Client: The target is a carrier domain-containing protein from Archangium.

Target sequence: MSARSTEDIQRWLVERVAGFLELTPTDIDVRAPFQHYGLDSMEQLRVIGELETWLQRELDETLLRQYPTIESVAAFLSKAA

Starting antibody Fv, numbered sequentially along each chain: VH: QVQLVQSGAEVKKPGSSVKVSCKASGGTISKSRVSWVRQAPGQGLEWMGWIDPFFDYANYAQKFQGRVIITADESSNTAYMELNSLKSEDTAVYYCAKGDQVESGDKISPPNLDFEIWGQGTMVTVSS VL: DIVLTQTPLSLPVSLGDQASISCRSSQSLLDSKGNNYLHWYLQKPGQSPKLLIYKGSNRASGVPDRFSGSGSGTDFTLKISRVEAEDLGVYFCSQTLFGSPYTFGAGTKLELK

The predicted pose of the binder on its target:
């Protein structure tokens, strides 16, 4: 399994978050906190589950809370995964 | 054990900038967030922001967005905080603080603690 | 931002007294795993803060068992069963529930009567 780049992870997250919120990817500001979009705790857990499947790695459920923007969590995952 | 040693006290004029250093010894500056926290005389603690030195990403408290720059240099094992456009209200002791990072081989997790180890503090006085 | 409200702001005691300090959060600090992201620090005069209690109730290494943390969600308490002279100083609660921003309570000064 190849490591994913920050840009790949960021793009993946933009598409998934936009989908959950019924927005287009261009509406997503990667520097805004997830709470800004109104992404609730259940939606965050679902994003984590989808990330686990895509990355083939187990992830802590608090990850989107502790890296609270798409930009920050993508950067973290590209180095940690 | 990691220890954080900060640069010495500074006296600054309003409108200038200050850059405080925070050097780790007995361990690496990496593998956890490094926060900057300030305390005005007789006042409480105020979080300014953090950096994750491994991927060079910083978050800032809204109050300081646009005035503070937090950086890290892994090669010198040092984090930095630069505060621009200083005002008398910025007179404070500035602390760096580092958390731990507990990495499990089975799960990718965020840092467990953020303010476990503190530097000794750097007094910055802003006066005309 | 999550606001932490500490009470009292000043707590005069005699040595040997029991002391109790409250921290109330504007939002729940409890996560889905049952962890509370509320921490307690002591700052003695002229010193950096030092960690006492992390995640609501866990004593940091080297902290005497006369210190205990309790509470969950929005209401937290730090208790000192028998105050000693070395316990005097300012106690802060802090929260790290979301990775940004982190916030602190205003502090509680534990001082001799």
């Amino acid at each position: 399994m190849s490591a994913r780049s920050t840009e790949d992870i960021q793009r993946w997250l933009v598409e998934r978050v936009a989908g959950f919120l019924e927005l287009t990817p261009t509406d997503i500001d990667v520097r805004a906190p997830f709470q800004h979009y109104g992404l609730d705790s259940m939606e965050q857990l679902r994003v984590i589950g989808e990330l686990e499947t895509w990355l083939q790695r187990e992830l802590d459920e608090t990850l989107l809370r502790q890296y609270p923007t798409i930009e920050s969590v993508a950067a973290f995952l590209s180095k940690a995964a | 054990q990691v220890q954080l040693v900060q640069s010495g006290a500074e006296v600054k004029k309003p409108g200038s900038s200050v850059k405080v250093s925070c050097k780790a010894s007995g361990g690496t500056i990496s593998k956890s967030r490094v926060s900057w926290v300030r305390q005005a005389p007789g006042q409480g603690l105020e979080w300014m922001g953090w950096i994750d030195p491994f991927f060079d990403y910083a978050n800032y408290a809204q109050k300081f967005q646009g005035r503070v720059i937090i950086t890290a240099d892994e090669s010198s094992n040092t984090a930095y905080m630069e505060l621009n456009s200083l005002k008398s209200e910025d007179t404070a002791v500035y602390y760096c603080a580092k958390g731990d990072q507990v990495e499990s081989g089975d799960k990718i997790s965020p840092p467990n603690l953020d303010f476990e180890i503190w530097g000794q503090g750097t007094m910055v006085t802003v006066s005309s | 931002d999550i606001v932490l409200t500490q009470t009292p702001l000043s707590l005069p005691v005699s040595l040997g007294d029991q002391a109790s300090i409250s921290c109330r959060s504007s939002q729940s600090l409890l996560d889905s795993k049952g962890n509370n992201y509320l921490h307690w620090y002591l700052q003695k005069p002229g010193q950096s803060p030092k960690l006492l209690i992390y995640k609501g109730s866990n004593r940091a290494s080297g902290v005497p068992d006369r210190f205990s943390g309790s509470g969950s969600g929005t209401d937290f308490t730090l208790k000192i069963s028998r105050v000693e002279a070395e316990d005097l100083g300012v106690y802060f609660c802090s929260q790290t529930l979301f990775g940004s921003p982190y916030t602190f309570g205003a502090g509680t000064k534990l001082e001799l009567k």

Consultant: All structures and effects on binding here are predicted, not measured.

Client: Could H:P110→I + L:D31→F + L:G99→L boost affinity for the target?

Consultant: No, it is predicted to reduce binding. On the heavy chain, H:P110 rests against target D60, L63 and Q66 (target residues carry no prefix). On the light chain, L:D31 forms a salt bridge with R65, whose backbone hydrogen-bonds to that of L:G99. With three greasy replacements, the mutant has no reliable placement, and the blame cannot be divided.

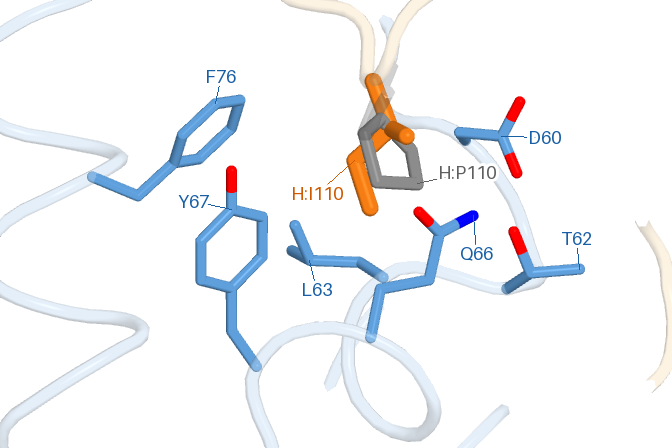
H:P110→I near D60, L63 and Q66, with the old side chain gray, the new one orange and target residues blue. In every panel, a dashed line is a polar contact in that particular model; the discussion ignores those that don't recur across predictions.

Client: True or false: L:D31→S alone makes a weaker binder.

Consultant: True, it is predicted to be weaker. The aspartate sits near the like-charged E61 but pairs with R65. Neutral serine probably loses more attraction than it relieves repulsion, though its own contacts are uncertain.

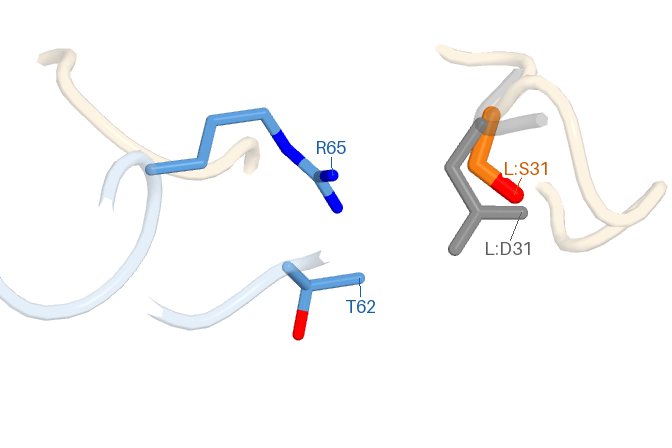
L:D31→S overlaid on the earlier pose, beside T62 and R65.

Client: Predict the effect of H:R33→F + L:S32→N + L:F98→K on complex formation.

Consultant: It is predicted to be disfavoured. In the current lead, H:R33 hydrogen-bonds to Q66, L:S32 hydrogen-bonds to E61, and L:F98 lies against R65. No dependable pose emerges, but phenylalanine cannot replace arginine's hydrogen bonds, and lysine may repel R65.

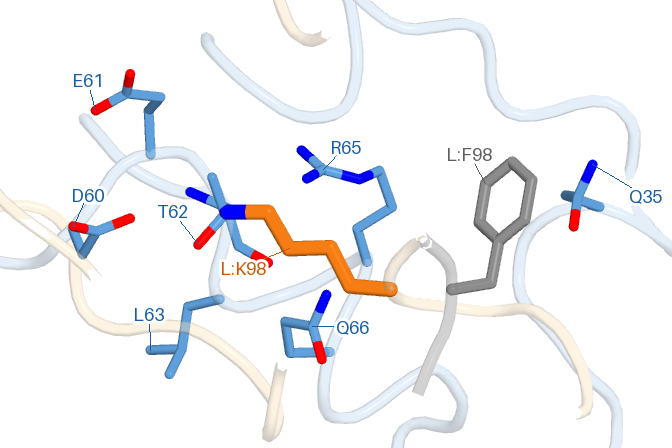
L:F98→K overlaid on the earlier pose, near T62, R65 and Q66.

Client: Does the H:F55→I + H:S104→E + L:F98→P mutant bind more tightly than the current lead?

Consultant: Yes, more tightly by prediction, and it becomes the current lead. In CDR-H2, H:I55 keeps phenylalanine's contacts with Y67, A75, F76 and K79, suggesting that this largely hydrophobic patch needs no ring. L:P98 trades R65 for T62 and Q66. Neither residue at H:104 steadily touches the target.

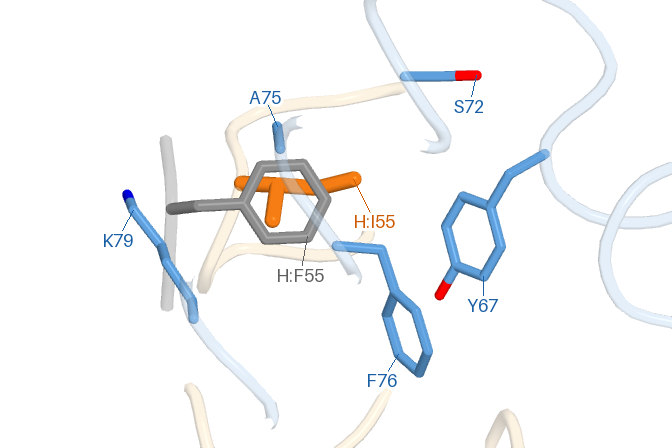
H:F55→I beside Y67, S72, A75, F76 and K79.

Client: Does the reversal L:P98→F give the target a stronger partner?

Consultant: Yes, a stronger predicted partner, which is carried forward. The ring returns to R65, H:R33 shifts its hydrogen bond to the backbone of Q66, and H:F54 gains F76 and A80. Only H:F55→I + H:S104→E now separate the current lead from the start, so that pair is predicted to help together.

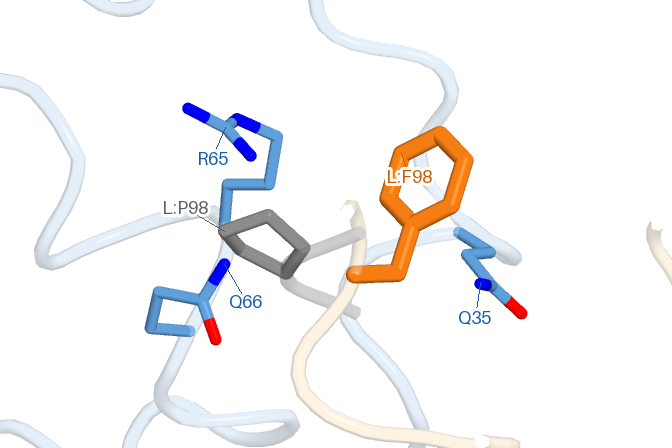
L:P98→F near Q35, R65 and Q66, with the old binder overlaid on the new pose.

Client: Is H:R33→I + H:K107→Y + H:I108→L likely to make the binder stickier?

Consultant: No, it is expected to be far less sticky. In CDR-H3, H:K107 lies along E58, L59 and D60. H:I108 nestles against L59, F76 and their neighbours while pairing its backbone with E58 and D60. The mutant cannot be placed confidently; disturbing this stretch and removing H:R33's bond to Q66 are both plausible causes.

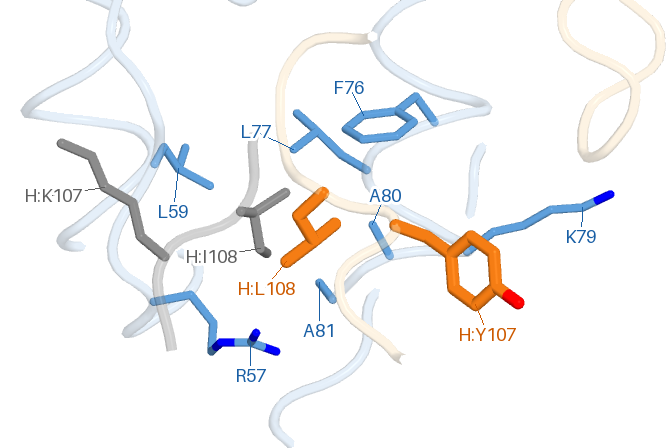
H:K107→Y + H:I108→L overlaid on the earlier pose, near R57, L59, F76 and A80.

Client: Could L:Y37→H + L:L97→I + L:G99→K boost binding?

Consultant: No, it is predicted to reduce binding sharply. L:L97 and L:G99 hold CDR-L3 to the target through backbone hydrogen bonds at R65 and Q66. L:I97 only grazes R65, and L:K99 makes no lasting contact, while L:37 stays peripheral. Branching near the backbone, or losing glycine's flexibility, may reshape the loop.

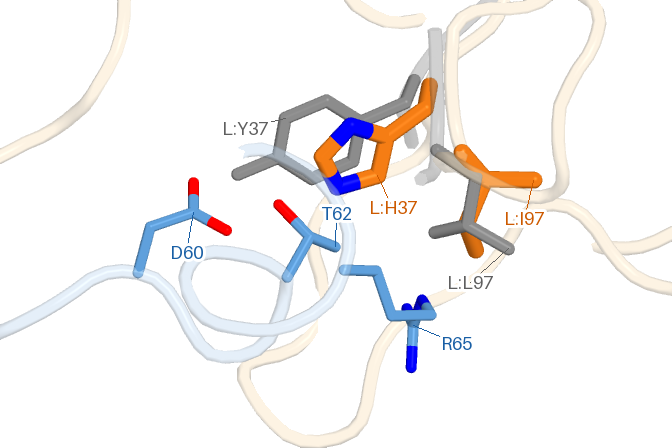
L:Y37→H + L:L97→I near D60, T62 and R65, with the old binder overlaid on the new pose.

Client: True or false: H:N59→F weakens binding.

Consultant: True, predicted binding becomes much weaker. Phenylalanine settles against P68, which asparagine only brushes, but CDR-H3 loses contacts from H:S109 to D60, H:P111 to Y67 and H:L113 to Q66. The added bulk may gain a local contact at the expense of the wider fit.

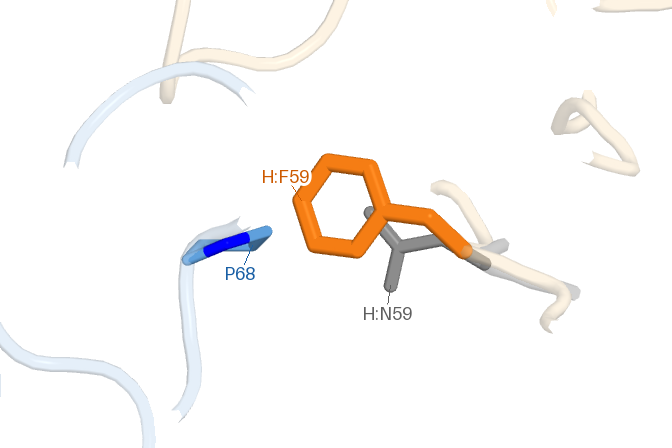
H:N59→F beside P68.

Client: What does H:K107→R + H:I108→L do to complex formation?

Consultant: It is predicted to be strongly disfavoured. The pose shifts, and H:R107 leaves the E58 to D60 stretch, merely skimming F76 and A80. H:L108 still meets L59, F76 and A80 but lacks the backbone bonds to E58 and D60. Preserving charge and hydrophobicity is apparently not enough where shape matters.

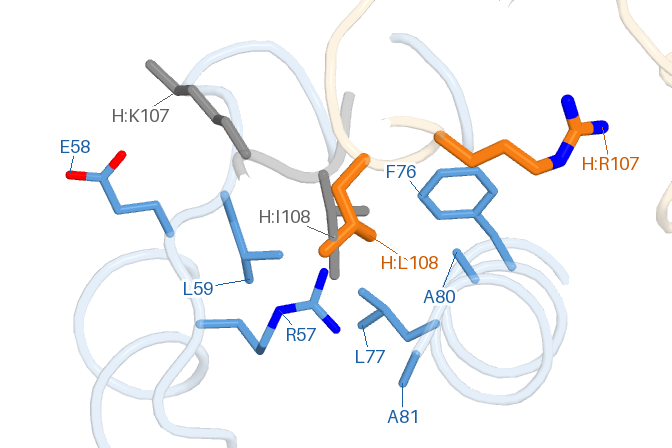
H:K107→R + H:I108→L near R57, E58, L59, F76 and A80.

Client: Does H:R33→H + H:Y57→F + H:P111→W bind more tightly than the current lead?

Consultant: No, far less tightly in the predictions. H:H33 bonds to Y67 instead of the Q66 backbone. H:F57 touches Y67, P68 and S72 but, lacking a hydroxyl, loses the bond to T69. Bulky H:W111 meets F76 rather than Y67, and L:K33's salt bridge with D60 disappears. Any of the substitutions could be responsible.

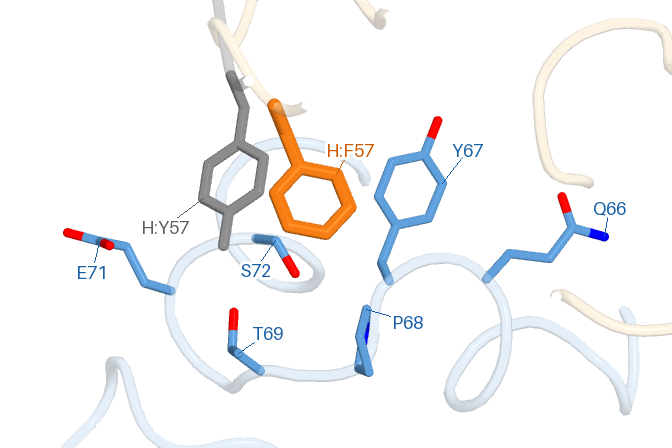
H:Y57→F beside Y67, P68, T69 and S72.

Client: Would H:D106→A + L:F98→R give the target a stronger partner?

Consultant: No, a weaker one is expected. H:106 stays at the fringe of R57 and E58, L:R98 lies against R65 as phenylalanine does, and H:Y57 loses its bond to T69. Charge may matter, since the mutant puts arginine beside arginine and removes an acid near R57.

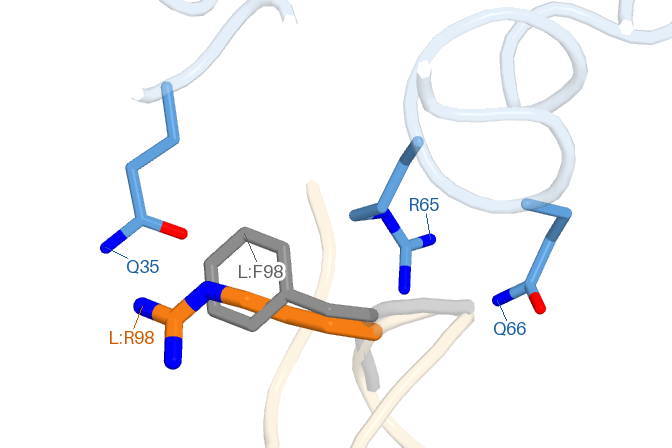
L:F98→R near Q35, R65 and Q66.

Client: Is H:I55→Y + H:L113→P + L:L97→V likely to make the binder stickier?

Consultant: No, it is predicted to be less sticky. H:Y55 keeps F76 but exchanges Y67 and A75 for K79 and A80, perhaps fitting poorly where isoleucine sits. H:P113 hardly reaches Q66, which leucine contacts. L:V97 keeps its backbone bond to Q66 but releases R65, which also loses its salt bridge with L:D31.

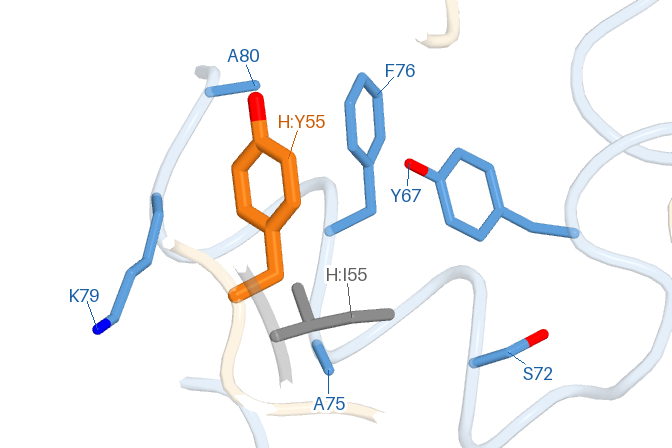
H:I55→Y among Y67, A75, F76, K79 and A80.

Client: Could H:D106→L + H:S109→R raise affinity?

Consultant: No, predicted affinity falls. H:L106 makes fuller contact with R57, but H:R109 scarcely touches D60, where the small serine sits snugly. No salt bridge forms despite the opposite charges. Between the two substitutions, H:I108 loses its backbone bonds to E58 and D60, a plausible reason for the decline.

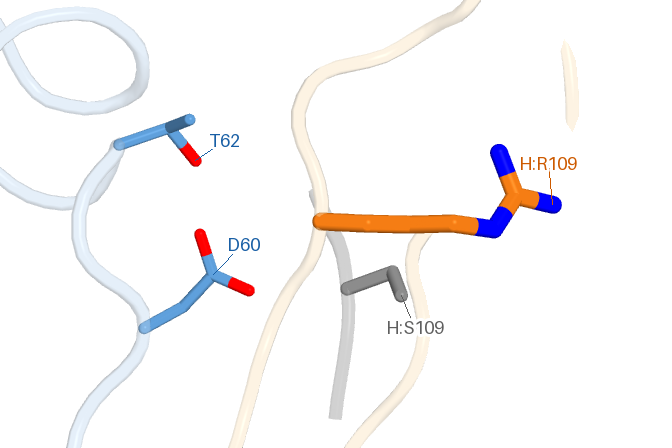
H:S109→R near D60 and T62, with the old binder overlaid on the new pose.

Client: True or false: H:L113→S + L:F98→P makes a weaker binder.

Consultant: False, it is predicted to be stronger and becomes the current lead. H:S113 gives up leucine's contact with Q66, L:P98 moves from R65 to T62 and Q66, and H:R33 bonds to both Q66 and Y67. Only H:L113→S distinguishes this from the earlier proline-bearing lead, so serine helps in that setting, perhaps by making room around Q66.

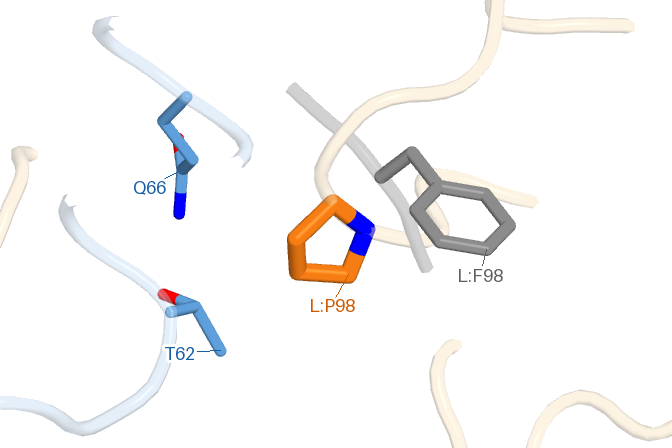
L:F98→P beside T62 and Q66, with the old binder overlaid on the new pose.

Client: Predict how L:K33→S affects complex formation.

Consultant: It is predicted to leave it about the same, so the lysine stays. Although L:K33 pairs with D60 in the starting design, it only brushes E61 in the current lead, as does serine.

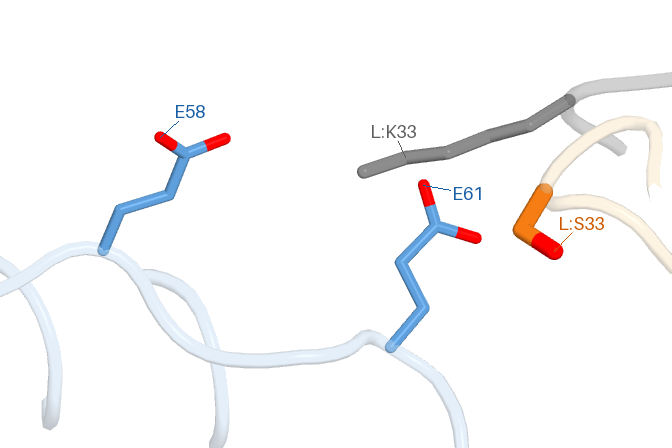
L:K33→S near E58 and E61.

Client: Which design is best overall?

Consultant: The one carrying H:F55→I + H:S104→E + H:L113→S + L:F98→P. Its predicted binding is far better than the starting design's, with moderate confidence in the modelled interface.

Final sequence: VH: QVQLVQSGAEVKKPGSSVKVSCKASGGTISKSRVSWVRQAPGQGLEWMGWIDPFIDYANYAQKFQGRVIITADESSNTAYMELNSLKSEDTAVYYCAKGDQVEEGDKISPPNSDFEIWGQGTMVTVSS VL: DIVLTQTPLSLPVSLGDQASISCRSSQSLLDSKGNNYLHWYLQKPGQSPKLLIYKGSNRASGVPDRFSGSGSGTDFTLKISRVEAEDLGVYFCSQTLPGSPYTFGAGTKLELK

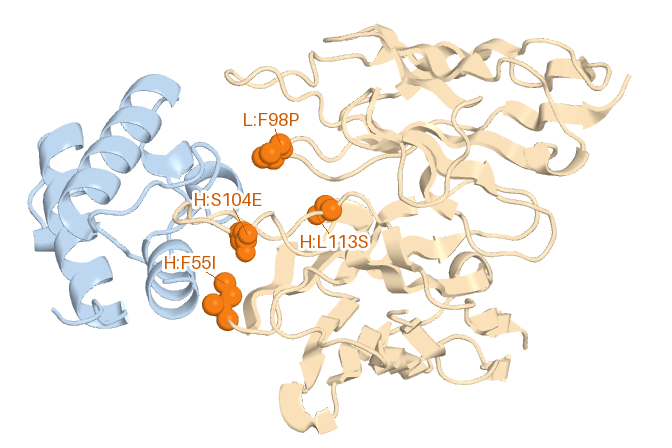
The final complex, with the target pale blue, the binder pale orange and side chains that differ from the start as orange spheres.

Client: What does this target want from a binder?

Consultant: The predictions favour a CDR-H3 that follows the target's R57 to D60 loop, with H:K107 alongside, H:I108 supplying backbone pairing and hydrophobic contact, a small H:S109, and H:P110 against L63, Q66 and Y67. The surface from Y67 to K79 suits hydrophobic H:F54 and H:I55 and aromatic H:Y57, with polar H:R33 and H:D52 providing hydrogen bonds around Q66 and Y67.

Near Q66, they favour L:P98 paired with serine at H:113, but L:F98 when H:113 is leucine. They also favour keeping L:S32's bond to E61 and the acid at L:31, though the latter's salt bridge is absent from the final model. Avoid a bulky ring at H:59 and, on evidence from combined substitutions only, positive charge at L:98 or L:99 and even conservative swaps at H:107 and H:108.